# A minibinder on the strands of PRTRC system protein C

The binder covers a patch of β-strands and adjoining loops on PRTRC system protein C from Chloroflexota, where hydrophobic side chains lie among polar and charged ones. All structures here are computed, so every effect on binding is a prediction rather than a measurement.

Target sequence: MTEQNPNTQPRIFKIGTTTIVEDESMSGKSLNEIKLNLQRTYPEVTHANIRETTLEDGSICYHFISRPGRKG

Starting 81-residue binder: SEAADDALLPGLDDENAQFIYHLLQHNGATGDDKKDLKIAMKIIKKTKDKEIRDLLKKYPDKWPKVRRKIRRVARKLKAQQ

Computed backbone of the complex, before any changes:
Amino acid sequence: MTEQNPNTQPRIFKIGTTTIVEDESMSGKSLNEIKLNLQRTYPEVTHANIRETTLEDGSICYHFISRPGRKG
Amino acid sequence: SEAADDALLPGLDDENAQFIYHLLQHNGATGDDKKDLKIAMKIIKKTKDKEIRDLLKKYPDKWPKVRRKIRRVARKLKAQQ
């Protein structure tokens, strides 16, 4: 009998209109590490406020909330 | 205008509108005002997050204006990508 992890659902990251579901390449990485990687593709993440919600299946969803059209 | 919409929807800034957009999108929103309102009411009933409940409860009588702001914000977000 293999060990069971109580939270086995992939993390979900919402950026603008895009939803990214955690895959094997993201596994084990901290939220901050994932944010830094995402900044390369989604510059709006850099100054985003992160809101966390828990979905019905127990998955954690991180919402990267930025001001649309804001120029820095 | 954006300024006029913001004045009519106090407490619904672009960041909160984006958050509502995420919540609706995740729950199957299609952009149909009537269906999206039903989704918002479902979220209010089920959420354990008081901030989400209070945010969504504040505007049920103003839903067409809320949906217009969310649609505008979604359009701006798409243009960034």
């Amino acid at each position: 009998m293999t060990e069971q992890n109580p939270n086995t659902q992939p993390r979900i990251f919402k950026i603008g209109t895009t939803t990214i579901v955690e895959d094997e390449s993201m596994s084990g990485k901290s939220l901050n590490e994932i944010k830094l990687n995402l900044q390369r593709t989604y510059p709006e993440v850099t100054h985003a406020n992160i809101r966390e919600t828990t979905l019905e299946d127990g998955s954690i969803c991180y919402h990267f909330i930025s001001r649309p059209g804001r120029k820095g | 205008s954006e300024a006029a919409d913001d004045a009519l929807l106090p407490g619904l800034d672009d960041e909160n509108a984006q958050f509502i957009y995420h919540l609706l999108q995740h729950n199957g929103a299609t952009g149909d005002d009537k269906k999206d309102l039903k989704i918002a009411m479902k979220i209010i009933k089920k959420t354990k997050d008081k901030e989400i409940r209070d945010l969504l409860k504040k505007y049920p009588d103003k839903w067409p204006k809320v949906r217009r702001k969310i649609r505008r914000v979604a359009r701006k977000l798409k243009a960034q990508q």

Binder helix 2 lies across target Lys14, Arg51, His63 and Ile65. Helices 3 and 4 meet target Glu56 and Arg51, while helix 5 and the tail approach target Gly16 and Thr17.

## Helix 2 and its flanking helices

The first candidate, E51Q with L77F, scores far below the starting design. Binder Glu51 originally forms a salt bridge with target Arg51, and Leu77 rests against target Gly16 and Pro68. Lost charge or aromatic bulk could be responsible, but the candidate has no reliable placement to inspect.

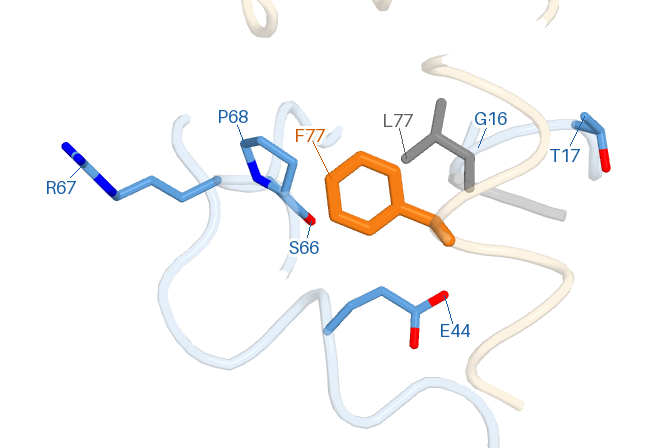
L77F near target Gly16 and Pro68, with the old side chain gray, the new one orange and target residues blue. Each close-up shows one of several predicted models, with close polar atoms joined by dashes; the text follows the consensus of the predictions, so the two can differ.

With E15R, F19M and K76Y, predicted affinity is much lower, and the binding mode is uncertain. E15R puts a positive charge where the binder had a salt bridge to target Arg67. F19M removes a ring covering target Arg51, Thr53, His63 and Ile65, while K76Y replaces a lysine touching target Pro68.

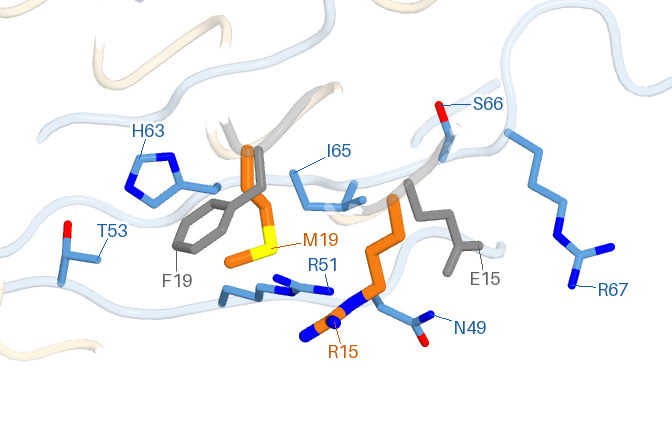
E15R and F19M overlaid on the earlier pose, near target Arg51, Ile65 and Arg67.

D14L and L23Q send computed binding sharply down. The original helix 2 residues only graze target Pro68 and His63, respectively, so their contacts do not explain the drop.

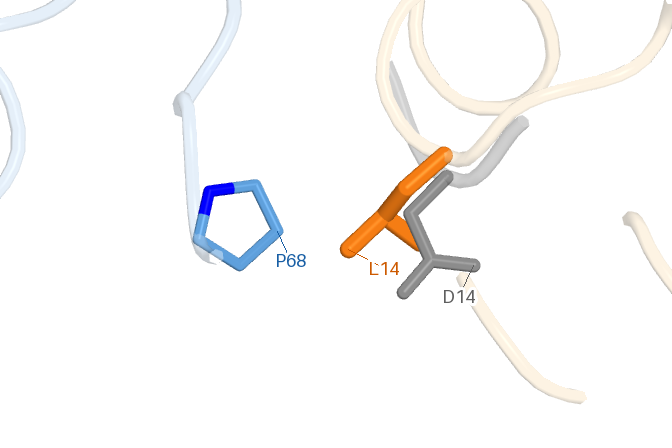
D14L beside target Pro68.

The candidate carrying K46R and L77M is predicted to bind more tightly and becomes the current lead. Binder Arg46 only brushes target Glu56, where lysine made a salt bridge, and Met77 keeps target Gly16 but loses Pro68. Binder Glu15 gains contact with Pro68 while losing its salt bridge to target Arg67, and binder Gln18 settles against target Ser66. These mixed changes offer no clear cause.

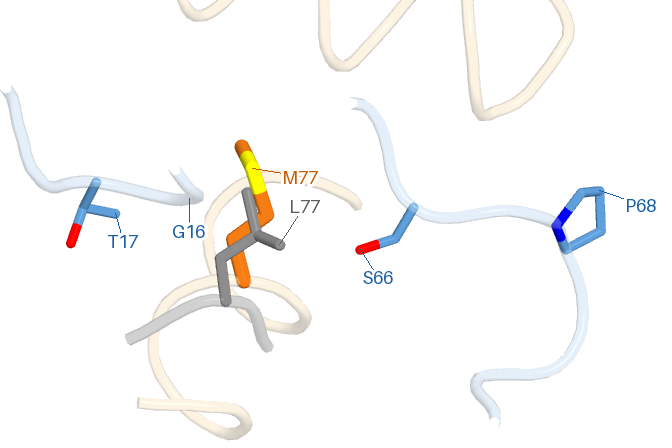
L77M near target Gly16 and Pro68.

## The central strands and neighboring loops

Adding E15N, H26E and M77I is expected to reduce affinity greatly. In the current lead, Glu15 hydrogen-bonds to target Asn49, His26 lies against target Lys14 and Leu55, and Met77 meets target Gly16. Shortening, charging and branching these respective side chains could each disturb the fit, though no dependable complex emerges.

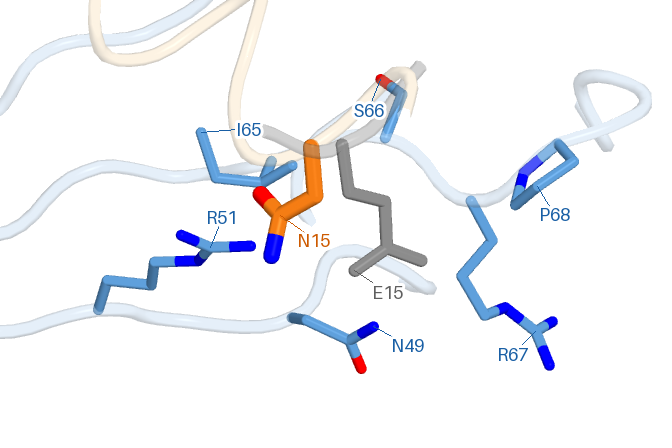
E15N overlaid on the earlier pose, near target Asn49, Ile65 and Arg67.

H22F with Q80K scores far below the current lead. Binder His22 hydrogen-bonds to target His63 and the Gly16 backbone, whereas Gln80 only skims target Ser66. Phenylalanine keeps a ring but cannot make those bonds, a plausible cost that the uncertain model cannot confirm.

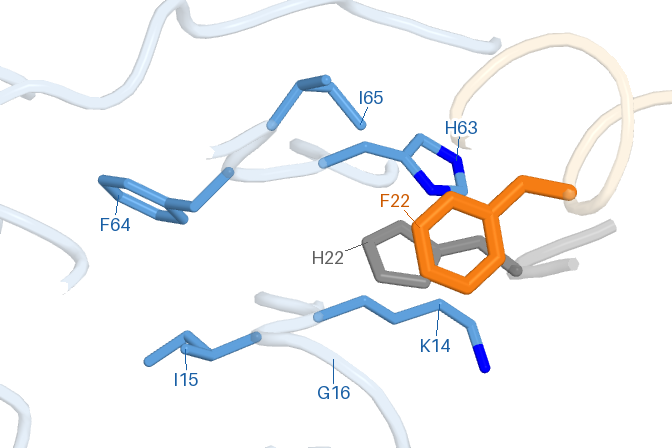
H22F among target Lys14, Gly16 and His63.

Predicted affinity is lower with R46K and K48H. Restoring lysine on helix 3 removes the faint contact with target Glu56, and binder loop position 48 has no lasting partner before or after. So small a contact change explains little.

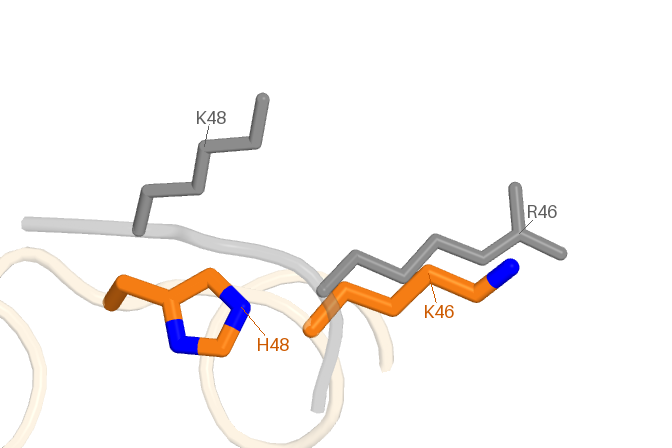
R46K and K48H, with the old binder overlaid on the new pose and no target residue close enough to draw.

For E15P with A79V, computed binding goes down steeply, leaving no trustworthy arrangement. Proline cannot supply binder Glu15's hydrogen bond to target Asn49 and may distort helix 2. Binder Ala79, on helix 5, has no persistent target contact to lose.

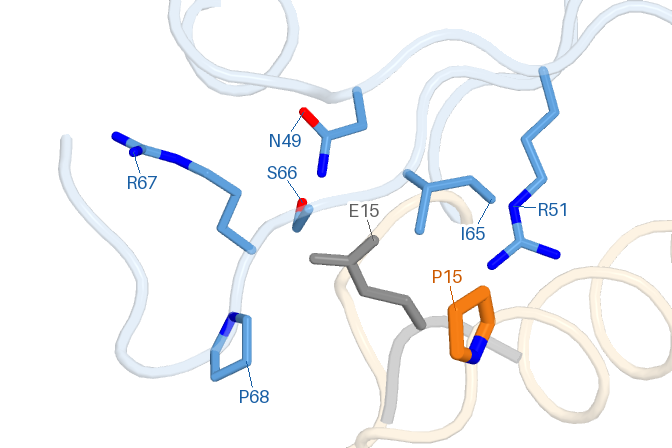
E15P overlaid on the earlier pose, near target Asn49, Ile65 and Arg67.

## The binder's tail and the face of helix 2

K48R and Q81N together are expected to reduce affinity. The binder's terminal Gln81 hydrogen-bonds to the backbone of target Ile15 and Thr17, and to the Thr17, Thr18 and Glu44 side chains. Asparagine, one methylene shorter, only grazes Glu44, suggesting that reach matters. Binder position 48 remains unengaged.

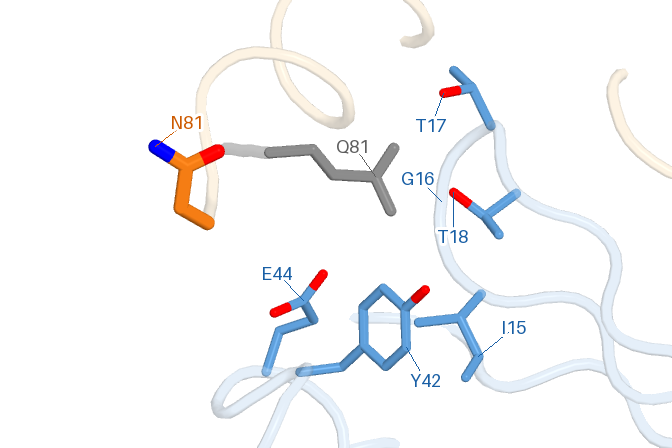
Q81N near target Ile15, Thr17, Thr18 and Glu44.

A binder with Q18S and L23W is predicted to bind far more weakly. Its Ser18 loses glutamine's hydrogen bond to the target Ser66 backbone and scarcely reaches Ile65. Its Trp23 presses against target Thr53 and His63, but the binder shifts, and Tyr21 leaves target Thr17. The added bulk apparently fails to compensate and may itself drive the shift.

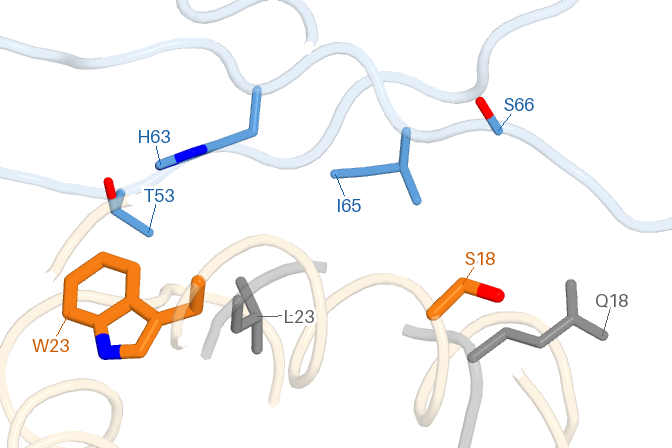
Q18S and L23W near target Thr53, His63, Ile65 and Ser66, with the old binder overlaid on the new pose.

The combination E15Q, K78G and Q81F scores below the current lead. Binder Gln15 retains target Asn49, Ile65 and Arg67 but loses Pro68, and position 78 still skims target Thr17. Binder Phe81 loses all of glutamine's hydrogen bonds, a likely cost, although glycine may also loosen helix 5.

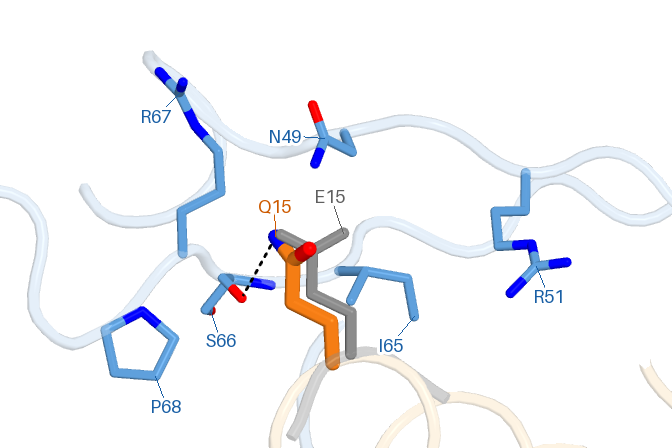
E15Q near target Asn49, Ile65, Arg67 and Pro68.

## Helices 2 and 3 across the sheet

Y21H and R46P give much lower predicted affinity, with no credible docking geometry. Histidine shrinks the binder ring that rests on target Thr17. Binder Arg46 has little contact with target Glu56 to lose, so any harm from proline more likely comes from disrupting helix 3.

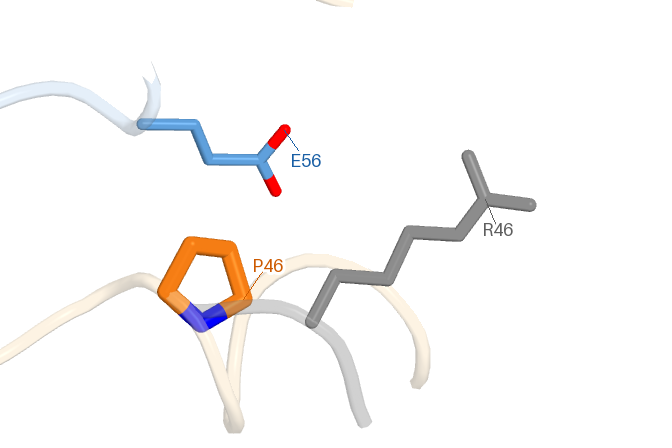
R46P overlaid on the earlier pose, beside target Glu56.

Computed binding falls a long way with E15R and I52S, and the placement is unresolved. Arginine may be repelled by target Arg67, which binder Glu15 touches. Binder Ile52 hardly meets target Thr53, but serine could weaken the hydrophobic packing of helix 4.

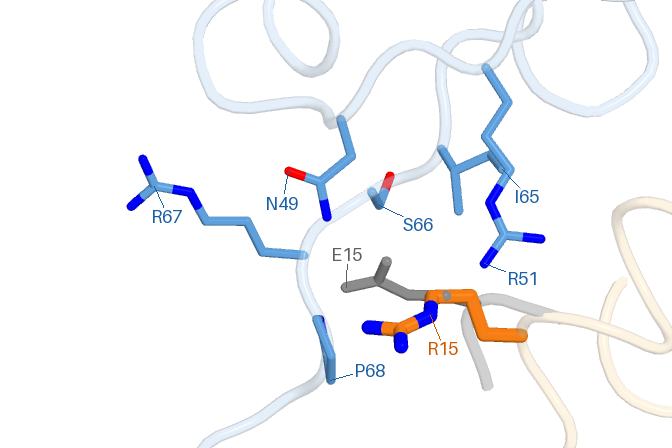
E15R near target Asn49, Arg51 and Arg67.

E15S, N16F and H22L are expected to reduce affinity severely. The original helix 2 residues hydrogen-bond to target Asn49, to Arg51, and to Gly16 and His63, respectively. The new contacts are uncertain, but neither phenylalanine nor leucine has a side chain able to replace such bonds.

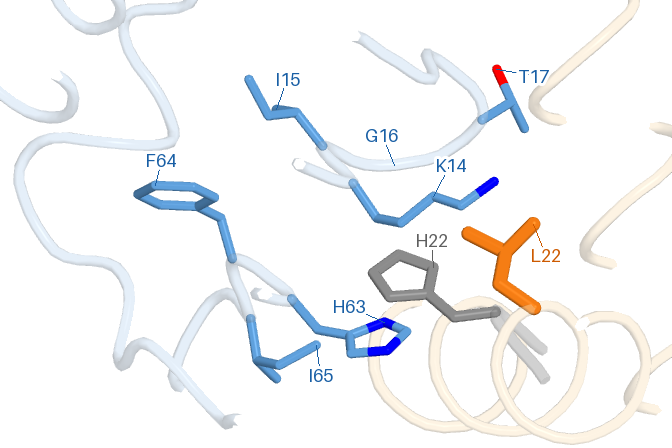
H22L among target Lys14, Gly16 and His63.

With H22Q, R46N and K48D, the candidate scores far below the current lead and cannot be placed reliably. Glutamine can hydrogen-bond but lacks the ring that binder His22 sets against target Lys14 and His63. The other mutations remove positive charge on the side facing target Glu56, so the cause remains ambiguous.

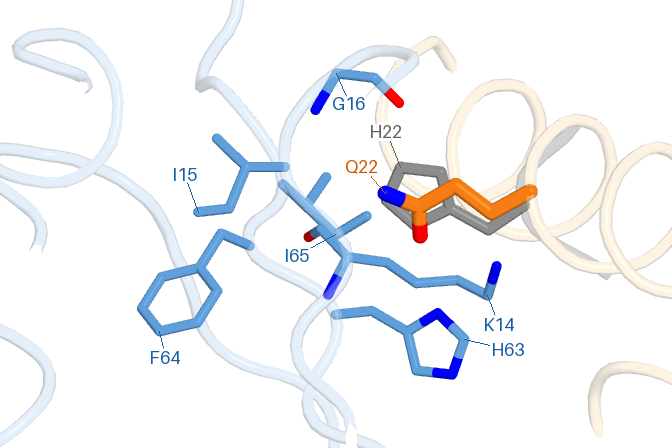
H22Q overlaid on the earlier pose, near target Lys14, Gly16 and His63.

With F19I, K42Y and R46Y, predicted affinity is higher, and this candidate becomes the current lead. Binder Ile19 keeps target Arg51 and His63 while trading Thr53 for Ile65. On helix 3, Tyr42 replaces an unengaged lysine, touching and hydrogen-bonding to target Glu56, while Tyr46 lies against target Leu55 and Glu56. Binder Leu23, Lys48 and Lys78 also settle onto target His63, Thr54 and Thr17, respectively. Broader coverage plausibly explains the gain, though no mutation is tested alone.

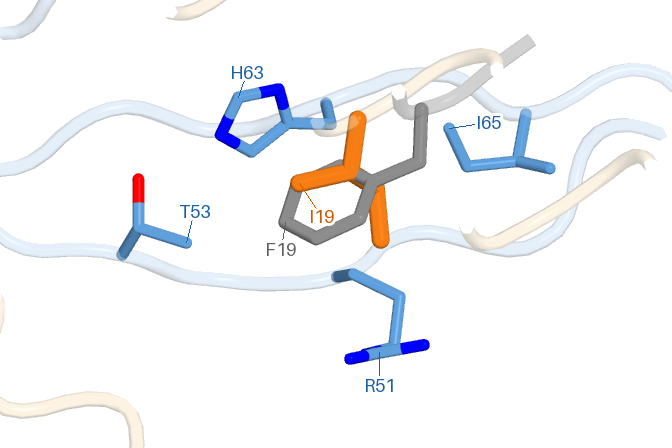
F19I among target Arg51, Thr53, His63 and Ile65.

## The whole interface

This last candidate is the best overall, with predicted affinity far higher than at the start. It carries F19I, K42Y, K46Y (by way of arginine) and L77M.

Final sequence: SEAADDALLPGLDDENAQIIYHLLQHNGATGDDKKDLKIAMYIIKYTKDKEIRDLLKKYPDKWPKVRRKIRRVARKMKAQQ

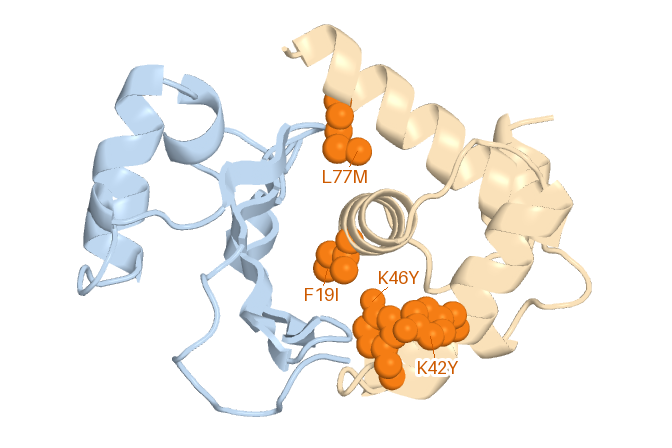
The final complex, with the target pale blue, the binder pale orange and side chains that differ from the start as orange spheres.

Because mutations come in groups, individual preferences are inferences. On binder helix 2, the predictions favor hydrophobic Ile19 and Leu23 over target His63, framed by hydrogen-bonding Asn16, Gln18 and His22. Binder Glu15 suits the surface near target Arg67, while the rings of Tyr21 and His26 cover target Thr17 and Lys14.

Around this center, they favor binder tyrosines at 42 and 46 beside target Glu56, acidic Asp49 and Glu51 paired with target Arg51, Met77 against target Gly16, and a long, polar Gln81 reaching target Thr17 and Thr18. They disfavor combinations that replace binder His22, put arginine at 15, shorten Gln18 or Gln81, make position 81 hydrophobic, or introduce proline into the contacting helices.